# Tuning a nanobody against a Cytophagales single-stranded DNA-binding protein

The starting design was a 121-residue nanobody directed at a single-stranded DNA-binding protein from Cytophagales, possibly just one domain of it. All structures and binding outcomes here came from a structure prediction model, not from experiments.

Target: MKISVEKGEAKGFLPDGRHTVTITRIDEGVSEHQNVPYFAAHMESEDGYVDQRFYNSPAGHPIILSLYAAVGIKPEEGKDLDTKQLVGKHLSVEVSDHSYADPATGNERSIRQATGFRAA

Starting nanobody: QVQLVESGGGLVQAGGSLRLSCAASGFTVSSYSMRWYRQAPGKEREWVAAIIGIRGSTYYADSVKGRFTISRDNAKNTVYLQMNSLKPEDTAVYYCNVQKKLSRYTAENYWGQGTQVTVSA

A model of the two together, with the target as the first chain:
Amino acid sequence: MKISVEKGEAKGFLPDGRHTVTITRIDEGVSEHQNVPYFAAHMESEDGYVDQRFYNSPAGHPIILSLYAAVGIKPEEGKDLDTKQLVGKHLSVEVSDHSYADPATGNERSIRQATGFRAA
Amino acid sequence: QVQLVESGGGLVQAGGSLRLSCAASGFTVSSYSMRWYRQAPGKEREWVAAIIGIRGSTYYADSVKGRFTISRDNAKNTVYLQMNSLKPEDTAVYYCNVQKKLSRYTAENYWGQGTQVTVSA
């Protein structure tokens, strides 16, 4: 028997607004429809979490660079950034909703976002 | 069936105070993140304050920090927003909200009908 204290199961979503968080996990994947590589950062504090995807694409690269800057990792020209460096880093993020209507019921739903990355 | 009913709005002069109430039914307020939002005419709905989880941690938008206080009374299953030092720019319809988690990434929102707050110069 494994008793999990996994991040997503032990905590709920952070509320809207500015939060100081720790990146505790990085997951990697490829987007379902366009096969764009991404990593997802699990960002948490004692009051909850938010997961944010970062796409390894021309449009996503400035956003990734802002994340690294916020955690104090300066990109070096000609060197790849390692997403493992992010684990354990602290930063300030803005948490907000992207709202949409559930097509089946019309109820308002939200996807939770982290943006506005700053040094903690 | 989740229901949220706001009350306590009204007309007040700048510098005054109001206390809003959000009576909840169909769930226990201490088990969820409870939030206040507001919407002025012609503007997008804006988050104001939240009180979350068993710990009752509180969060505020920068525009209201130090002036507004969110609290709850678990015995009455009610959330409050104490609004002090009110300004004309606080004029809006105030909505109570609860979010119920659906997945790691998504939630379903429930809203009250809103209560009008008008702050005259």
């Amino acid at each position: 028997m494994k008793i999990s204290v996994e991040k997503g199961e032990a905590k709920g979503f952070l509320p809207d607004g500015r939060h100081t968080v720790t990146i505790t996990r990085i997951d990697e994947g490829v987007s379902e429809h366009q096969n764009v590589p991404y990593f997802a950062a699990h960002m948490e504090s004692e009051d909850g979490y938010v997961d944010q995807r970062f796409y390894n694409s021309p449009a996503g690269h400035p956003i990734i660079l802002s994340l690294y800057a916020a955690v104090g990792i300066k990109p070096e020209e000609g060197k790849d950034l390692d997403t493992k460096q992010l684990v354990g880093k602290h930063l300030s993020v803005e948490v907000s909703d992207h709202s949409y209507a559930d097509p089946a019921t019309g109820n308002e739903r939200s996807i939770r976002q982290a943006t506005g990355f700053r040094a903690a | 069936q989740v229901q949220l009913v706001e009350s306590g709005g009204g007309l007040v002069q700048a510098g005054g105070s109001l206390r809003l109430s959000c009576a909840a039914s169909g769930f226990t307020v201490s088990s969820y993140s409870m939030r206040w939002y507001r919407q002025a005419p012609g503007k997008e709905r804006e988050w104001v304050a939240a009180i979350i989880g068993i710990r009752g941690s509180t969060y505020y938008a920068d525009s209201v920090k130090g002036r507004f206080t969110i609290s709850r009374d678990n015995a009455k299953n009610t959330v409050y927003l104490q609004m002090n030092s009110l300004k004309p720019e606080d004029t809006a319809v105030y909505y109570c909200n609860v979010q119920k988690k659906l997945s790691r990434y998504t939630a379903e929102n429930y809203w009250g009908q809103g209560t009008q707050v008008t702050v005259s110069a």

Residues are numbered sequentially along each chain, without an antibody numbering scheme.

The nanobody's CDR2 loop sat against target Pro15 and the acidic pair Glu46 and Asp47. Its CDR3 loop ran along the target's strands, making backbone hydrogen bonds to target Glu108, Ser110 and Arg112. Binder Arg35, in CDR1, formed salt bridges with target Asp16 and Asp97, and framework residues added contacts to target Asp16 and Glu108.

Each mutant was built on the working design, meaning the best so far, and compared with it.

## L102F and T106D

In the binder's CDR3, Leu102 rested against target Arg109, while Thr106 only grazed target Phe13, Tyr100, Ser110 and Ile111. With both replaced, predicted binding was weaker, and the pair was dropped.

Phe102 kept the contact with target Arg109, and Asp106 hydrogen-bonded to target Tyr100 and lay against Ile111. Shedding water from a carboxylate may have cost more than that bond returned, though either change could have been responsible.

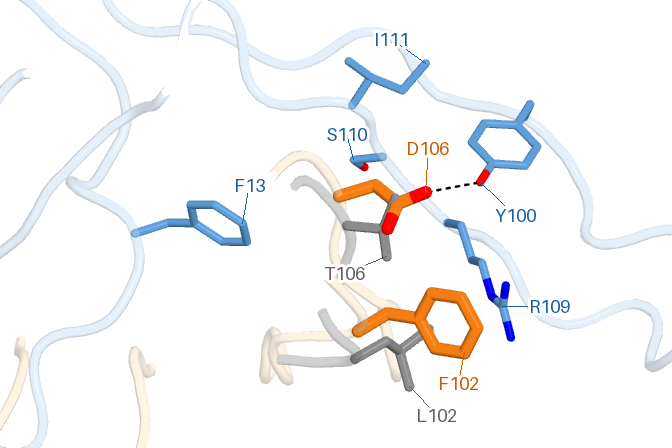
T106D and L102F near target Tyr100, Arg109 and Ile111, with old side chains in gray, new ones in orange and target residues in blue. Each close-up shows one of several predicted models, with close polar atoms joined by dashes; a bond that most other predictions lack is treated as absent in the text.

## Y59R, T106W and N109K

Binder Tyr59, in CDR2, lay against target Pro15, His19 and Asp47 and hydrogen-bonded to Asp47. In CDR3, Thr106 made only glancing contacts, while Asn109 bonded to the backbone of target Glu108 and to Ser110. Predicted binding was far weaker for this mutant, which was discarded.

The model could not place the nanobody reliably, so there were no new contacts to interpret and no way to apportion blame.

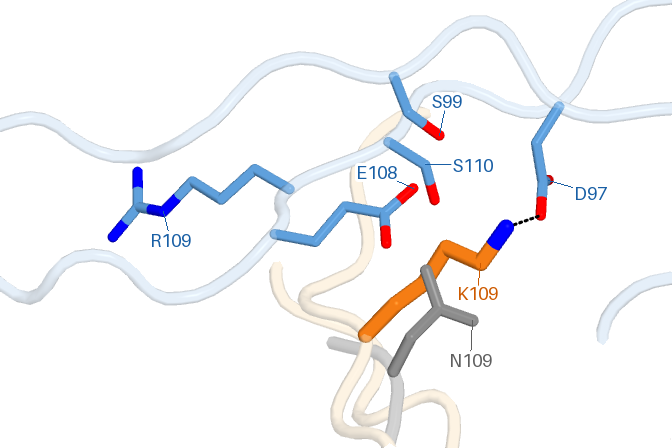
N109K beside target Glu108, Arg109 and Ser110.

## Y59D

Here binder Tyr59 alone changed, giving up the ring that met target Pro15, His19 and Asp47. The result was much weaker predicted binding, and the tyrosine stayed.

Again no dependable arrangement emerged. Aspartate is too short to replace the ring's packing and would put a negative charge near target Asp47, both plausible reasons for the loss.

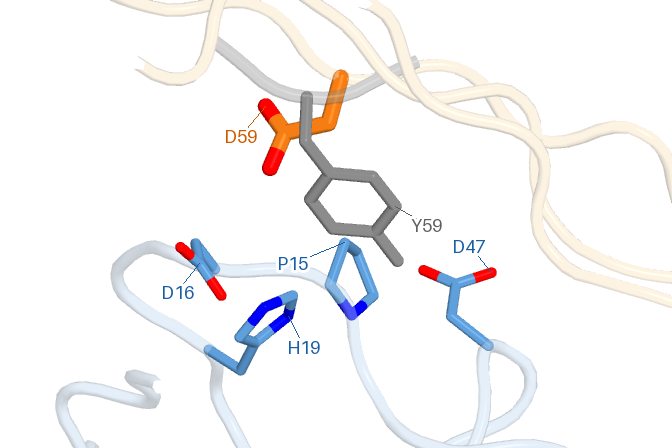
Y59D with target Pro15, Asp16, His19 and Asp47.

## S103N

Binder Ser103, in CDR3, just brushed target Phe13 and Tyr49. Asparagine left predicted binding essentially unchanged and was not adopted.

Its contacts were equally faint, suggesting that this position had little to do at the interface.

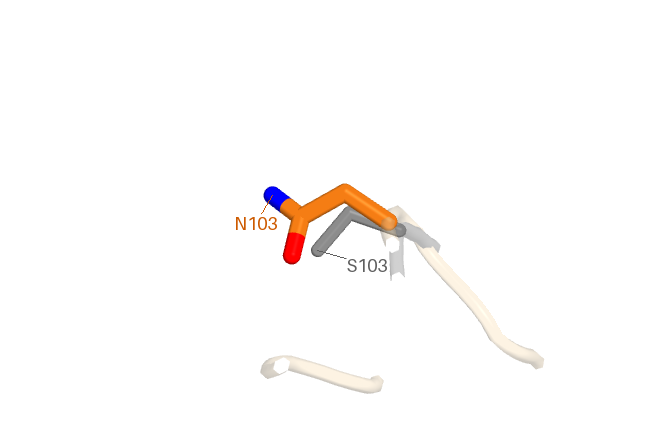
S103N, with no target residue close enough to be drawn.

## N109S

Binder Asn109 held target Glu108 through its backbone and also hydrogen-bonded to target Ser110. Shortening it to serine made predicted binding weaker, so asparagine remained.

The backbone bond survived, but the bond to target Ser110 did not, although binder Gln99 picked one up. The longer amide probably reached a partner that serine could not.

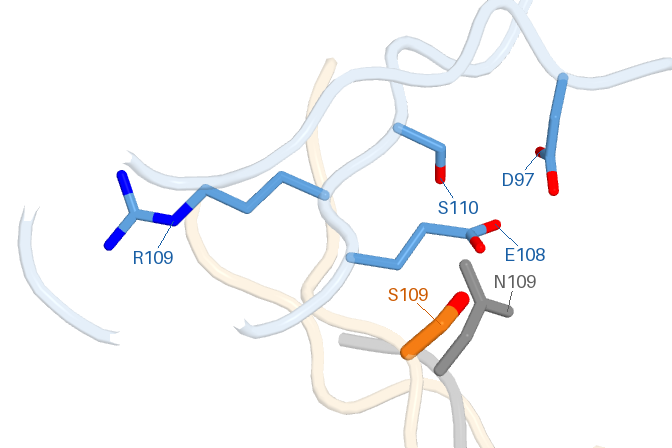
N109S near target Glu108, Arg109 and Ser110.

## Q99T and S103E

Binder Gln99, at the base of CDR3, hydrogen-bonded to target Asp97, while Ser103 sat at the fringe. This mutant had weaker predicted binding and was set aside.

Thr99 lost that bond and only grazed target Glu9, and Glu103 hardly met target Phe13. New contacts from binder Thr28 and Ser31 to target Glu6 and Glu9 hinted at a shifted nanobody. The lost bond may have mattered, as may the added negative charge.

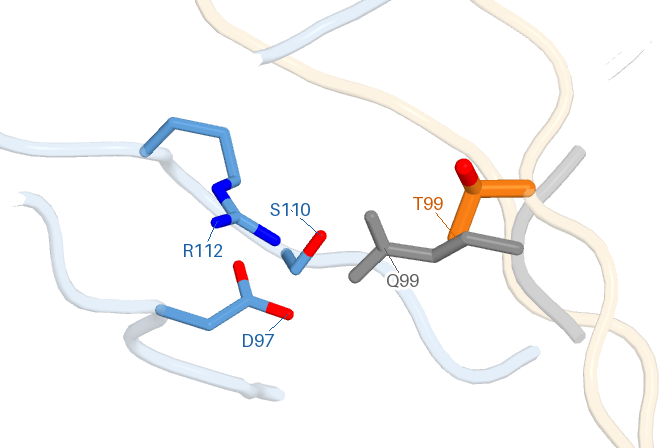
Q99T with target Asp97, Ser110 and Arg112.

## I52V and T106V

Binder Ile52, in CDR2, leaned on target Pro15 and Asp47, and Thr106 still had only its light contacts. With valine at both sites, predicted binding was stronger, and this became the working design.

Val52 kept the same partners. Val106 settled against target Arg109, and binder Arg104 moved snugly against target Asp51. Valine is shaped like threonine but has a methyl in place of the hydroxyl, which may suit the hydrocarbon stem of an arginine. Neither change was tested alone.

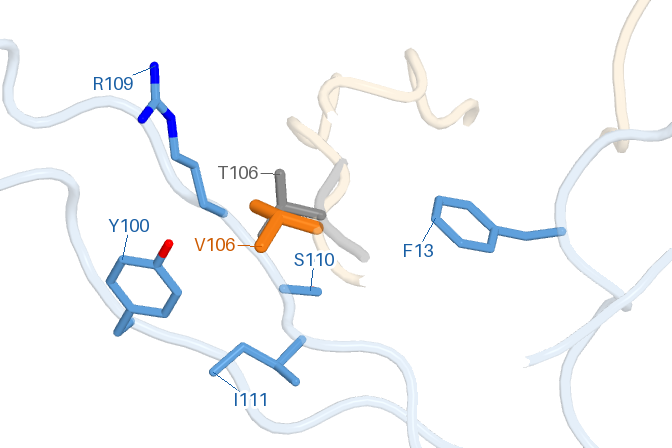
T106V among target Phe13, Tyr100, Arg109, Ser110 and Ile111.

## I54K and N109F

Binder Ile54, in CDR2, had no lasting contact with the target, whereas Asn109 was now hydrogen-bonded to both target Glu108 and Ser110. Far weaker predicted binding followed, and neither change was kept.

Lys54 found no partner. Phe109 retained the backbone bond and lay against both target residues, but its ring could not make the amide's hydrogen bonds. Binder Tyr37 also lost its bond to target Asp16, though binder Glu108 gained a salt bridge to target Arg109. Given the serine result, position 109 was the likelier cause.

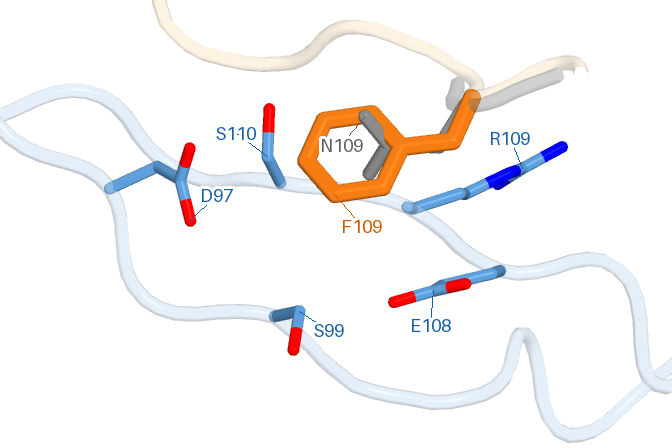
N109F beside target Glu108, Arg109 and Ser110.

## G53K

Binder Gly53, in CDR2, had no side chain and no consistent target contact. Lysine there gave stronger predicted binding and joined the working design.

Lys53 only skimmed target Ala10, Lys11 and Gly12, but neighbouring binder Ile54 came to rest on target Lys11, while binder Lys101 eased off target Tyr49. Such light contacts explain little. Replacing a flexible glycine may have steadied the loop, and the positive charge may have suited nearby target Glu9.

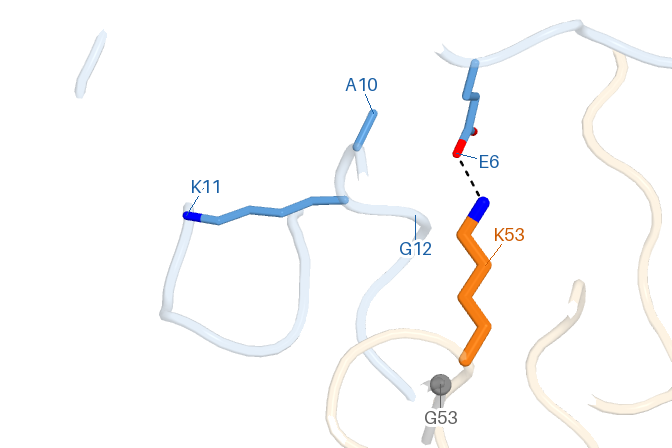
G53K near target Ala10, Lys11 and Gly12.

## R55Y, Y59W and Y105E

Binder Arg55, in CDR2, formed salt bridges with target Glu46 and Asp47, and Tyr59 also bonded to Asp47. In CDR3, Tyr105 lay across target Asp51 and Arg53, its backbone paired with target Arg112. Together the changes made predicted binding weaker, and none was retained.

Tyr55 lost touch with the target, and Trp59 kept the packing without the hydrogen bond. Glu105 preserved the backbone pairing and formed a salt bridge with target Arg53. That gain apparently could not offset the losses, which clustered around target Asp47.

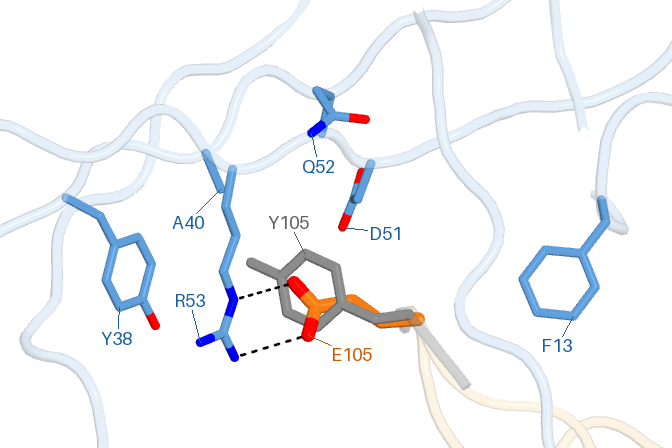
Y105E with target Asp51, Gln52 and Arg53.

## Q99H

Binder Gln99, the hydrogen-bond partner of target Asp97, was now changed on its own. Predicted binding came out weaker, so glutamine stayed.

His99 leaned against target Arg112 and made no bond to Asp97. Threonine had lost the same bond, suggesting that glutamine's reach and flexible amide suited this spot.

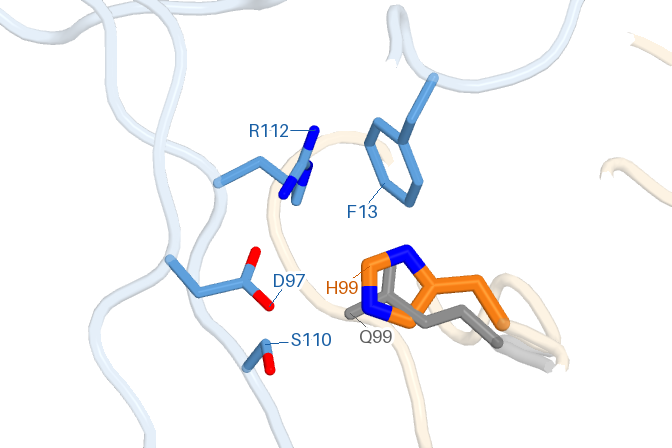
Q99H near target Asp97, Ser110 and Arg112.

## K53G and V106T

These changes restored the starting residues at binder Lys53, which skimmed target Ala10 through Gly12, and Val106, which rested on target Arg109. The reversal weakened predicted binding and was not carried forward.

Gly53 made no contact, binder Ile54 left target Lys11, and Thr106 lay against target Ile111 instead of Arg109. This agreed with the earlier gain from lysine, but did not isolate the valine's share.

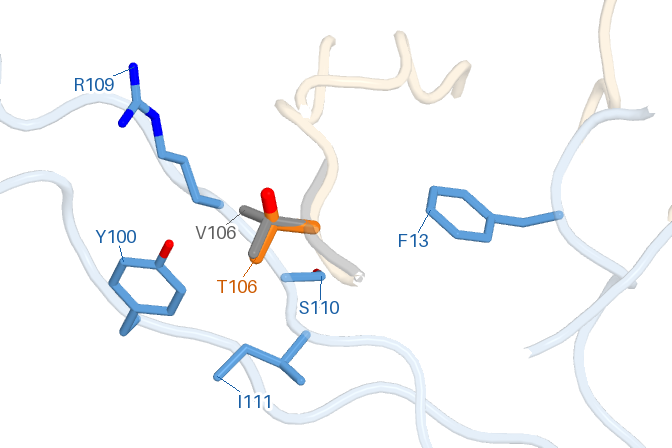
V106T among target Tyr100, Arg109, Ser110 and Ile111.

## V52N and R55H

Binder Val52 touched target Pro15 and Asp47, while Arg55 paired with target Glu46 and Asp47. Predicted binding stayed about level, and the working design stood.

His55 lost the salt bridges, but Asn52 kept its packing and added hydrogen bonds to the side chain and backbone of target Asp47. A gain may have cancelled a loss, or the salt bridges may have been worth little, as exposed ones often are.

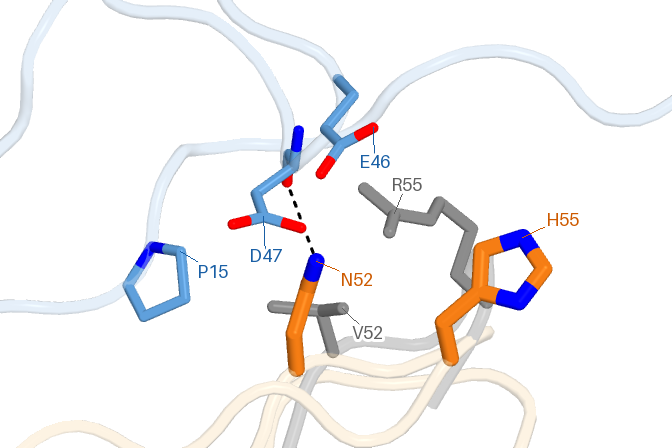
V52N and R55H with target Pro15, Glu46 and Asp47.

## S33M, I54S and S103N

Binder Ser33, in CDR1, and Ser103 each grazed target Phe13, while Ile54 lay against target Ala10 and Lys11. This combination strengthened predicted binding and became the working design.

Met33 reached target Pro15, Ser54 made no lasting contact, and Asn103 remained peripheral. Methionine's flexible, nonpolar chain against the proline ring was the most plausible gain, especially as S103N had been neutral earlier. Still, S33M was never separated from I54S.

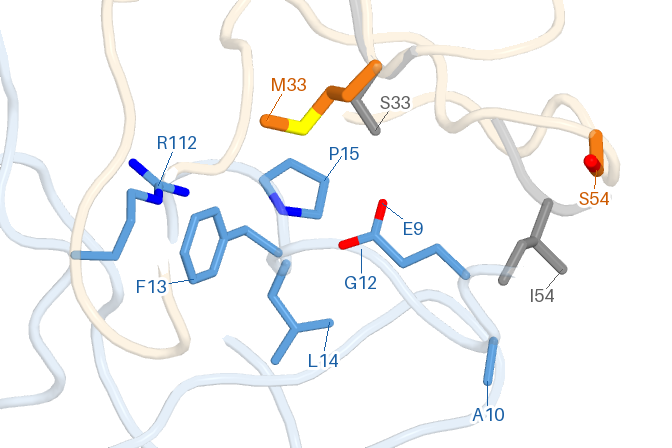
I54S and S33M near target Ala10, Phe13 and Pro15.

## Y105H

Binder Tyr105 spanned target Asp51 and Arg53, with its backbone bonded to target Arg112. Histidine gave weaker predicted binding and was rejected.

His105 kept the backbone pairing, stayed against target Asp51 and even bonded to that residue's backbone, but no longer met Arg53. A larger aromatic face against the arginine was probably worth more than the new hydrogen bond.

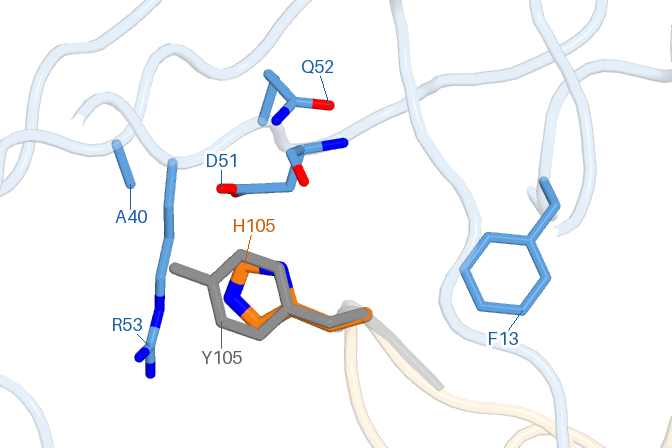
Y105H beside target Asp51, Gln52 and Arg53.

## R35G, Y105F and Y110G

Binder Arg35 bridged target Asp16 and Asp97, although it sat close to the like charge of target Arg112. Tyr105 covered target Asp51 and Arg53, and Tyr110, in CDR3, had no regular target partner. For this mutant predicted binding was weaker, leaving the working design as it was.

Phe105 preserved the tyrosine's contacts. Gly35 lost the salt bridges, and the hydrogen bonds from binder Tyr37 to target Asp16 and binder Lys101 to target Tyr49 disappeared, despite new bonds elsewhere. Losing the arginine was a likely cause, though Gly110 may also have loosened CDR3.

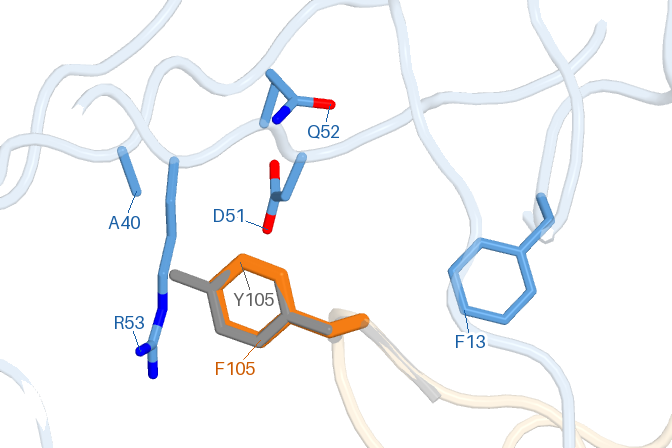
Y105F with target Asp51, Gln52 and Arg53.

## V106F

Binder Val106 sat against target Arg109. Enlarging it to phenylalanine made predicted binding far weaker, so valine was kept.

The ring went to target Tyr100 and Ile111 instead. Some new contacts formed nearby, but binder Arg104 loosened from target Asp51, binder Tyr105 left target Arg53, and binder Asn109 lost its bond to target Ser110. The extra bulk probably pushed CDR3 out of position.

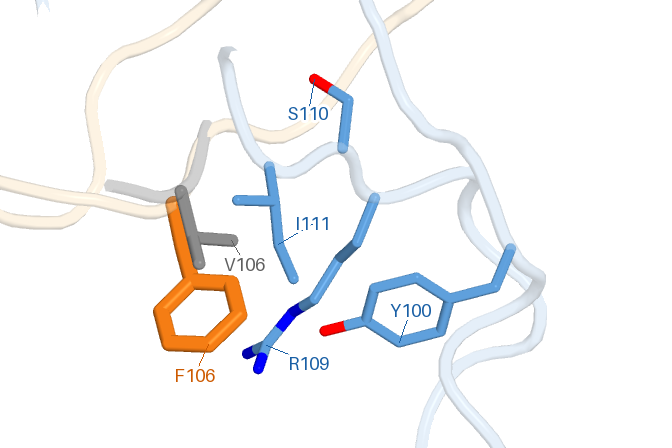
V106F among target Tyr100, Arg109, Ser110 and Ile111.

## M33V and E108T

Binder Met33 rested on target Pro15, while the binder's Glu108, in CDR3, hydrogen-bonded to target Asn107 and lay along target Arg109. Shortening both produced weaker predicted binding, and the changes were abandoned.

Val33 only brushed target Phe13 and Pro15, and Thr108 lost the hydrogen bond and most of its packing. Both seemed too short to reach, though their effects could not be separated.

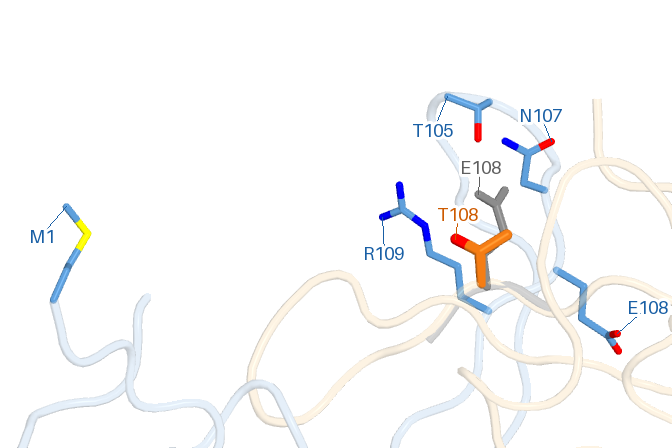
E108T near target Asn107, Glu108 and Arg109.

## The final design

The best design overall carried S33M, I52V, G53K, I54S, S103N and T106V. Its predicted binding was far stronger than that of the start, and its interface was modelled with confidence. In this model, binder Lys53 formed a salt bridge with target Glu9.

Final nanobody: QVQLVESGGGLVQAGGSLRLSCAASGFTVSSYMMRWYRQAPGKEREWVAAIVKSRGSTYYADSVKGRFTISRDNAKNTVYLQMNSLKPEDTAVYYCNVQKKLNRYVAENYWGQGTQVTVSA

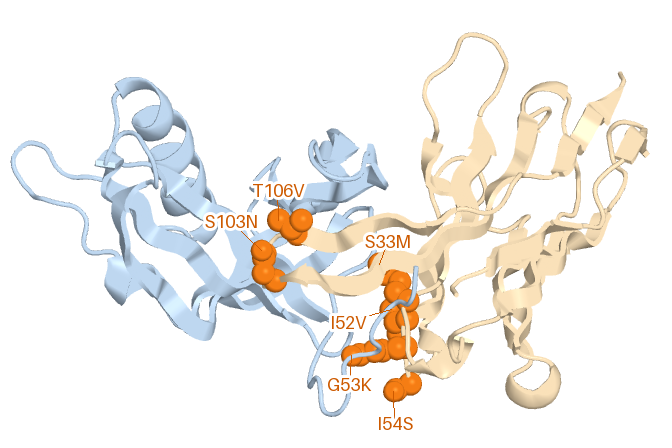
The final complex, with the target in pale blue, the binder in pale orange and side chains that differ from the start as orange spheres.

## What this target wants from a binder

The predictions favored a CDR3 whose backbone at positions 105, 107 and 109 paired with target Arg112, Ser110 and Glu108. Along it, single changes supported glutamine at 99 for target Asp97, a large aromatic ring at 105 for target Asp51 and Arg53, compact valine over phenylalanine at 106, and asparagine at 109 for target Ser110.

Around target Pro15 and Asp47, they favored tyrosine at binder position 59 and, less certainly, methionine at 33. Lysine was preferred to glycine at 53. Binder Arg35 and Arg104 met acidic target residues in the final model, though neither was tested alone. Binder position 103 tolerated serine or asparagine, and Arg55 could be replaced when Asn52 came with it.

The predictions argued against aspartate at binder position 59, bulk at 106, and giving up the amides at 99 and 109. They also showed that a new hydrogen bond or salt bridge was no guarantee of improvement when established contacts were lost along the way.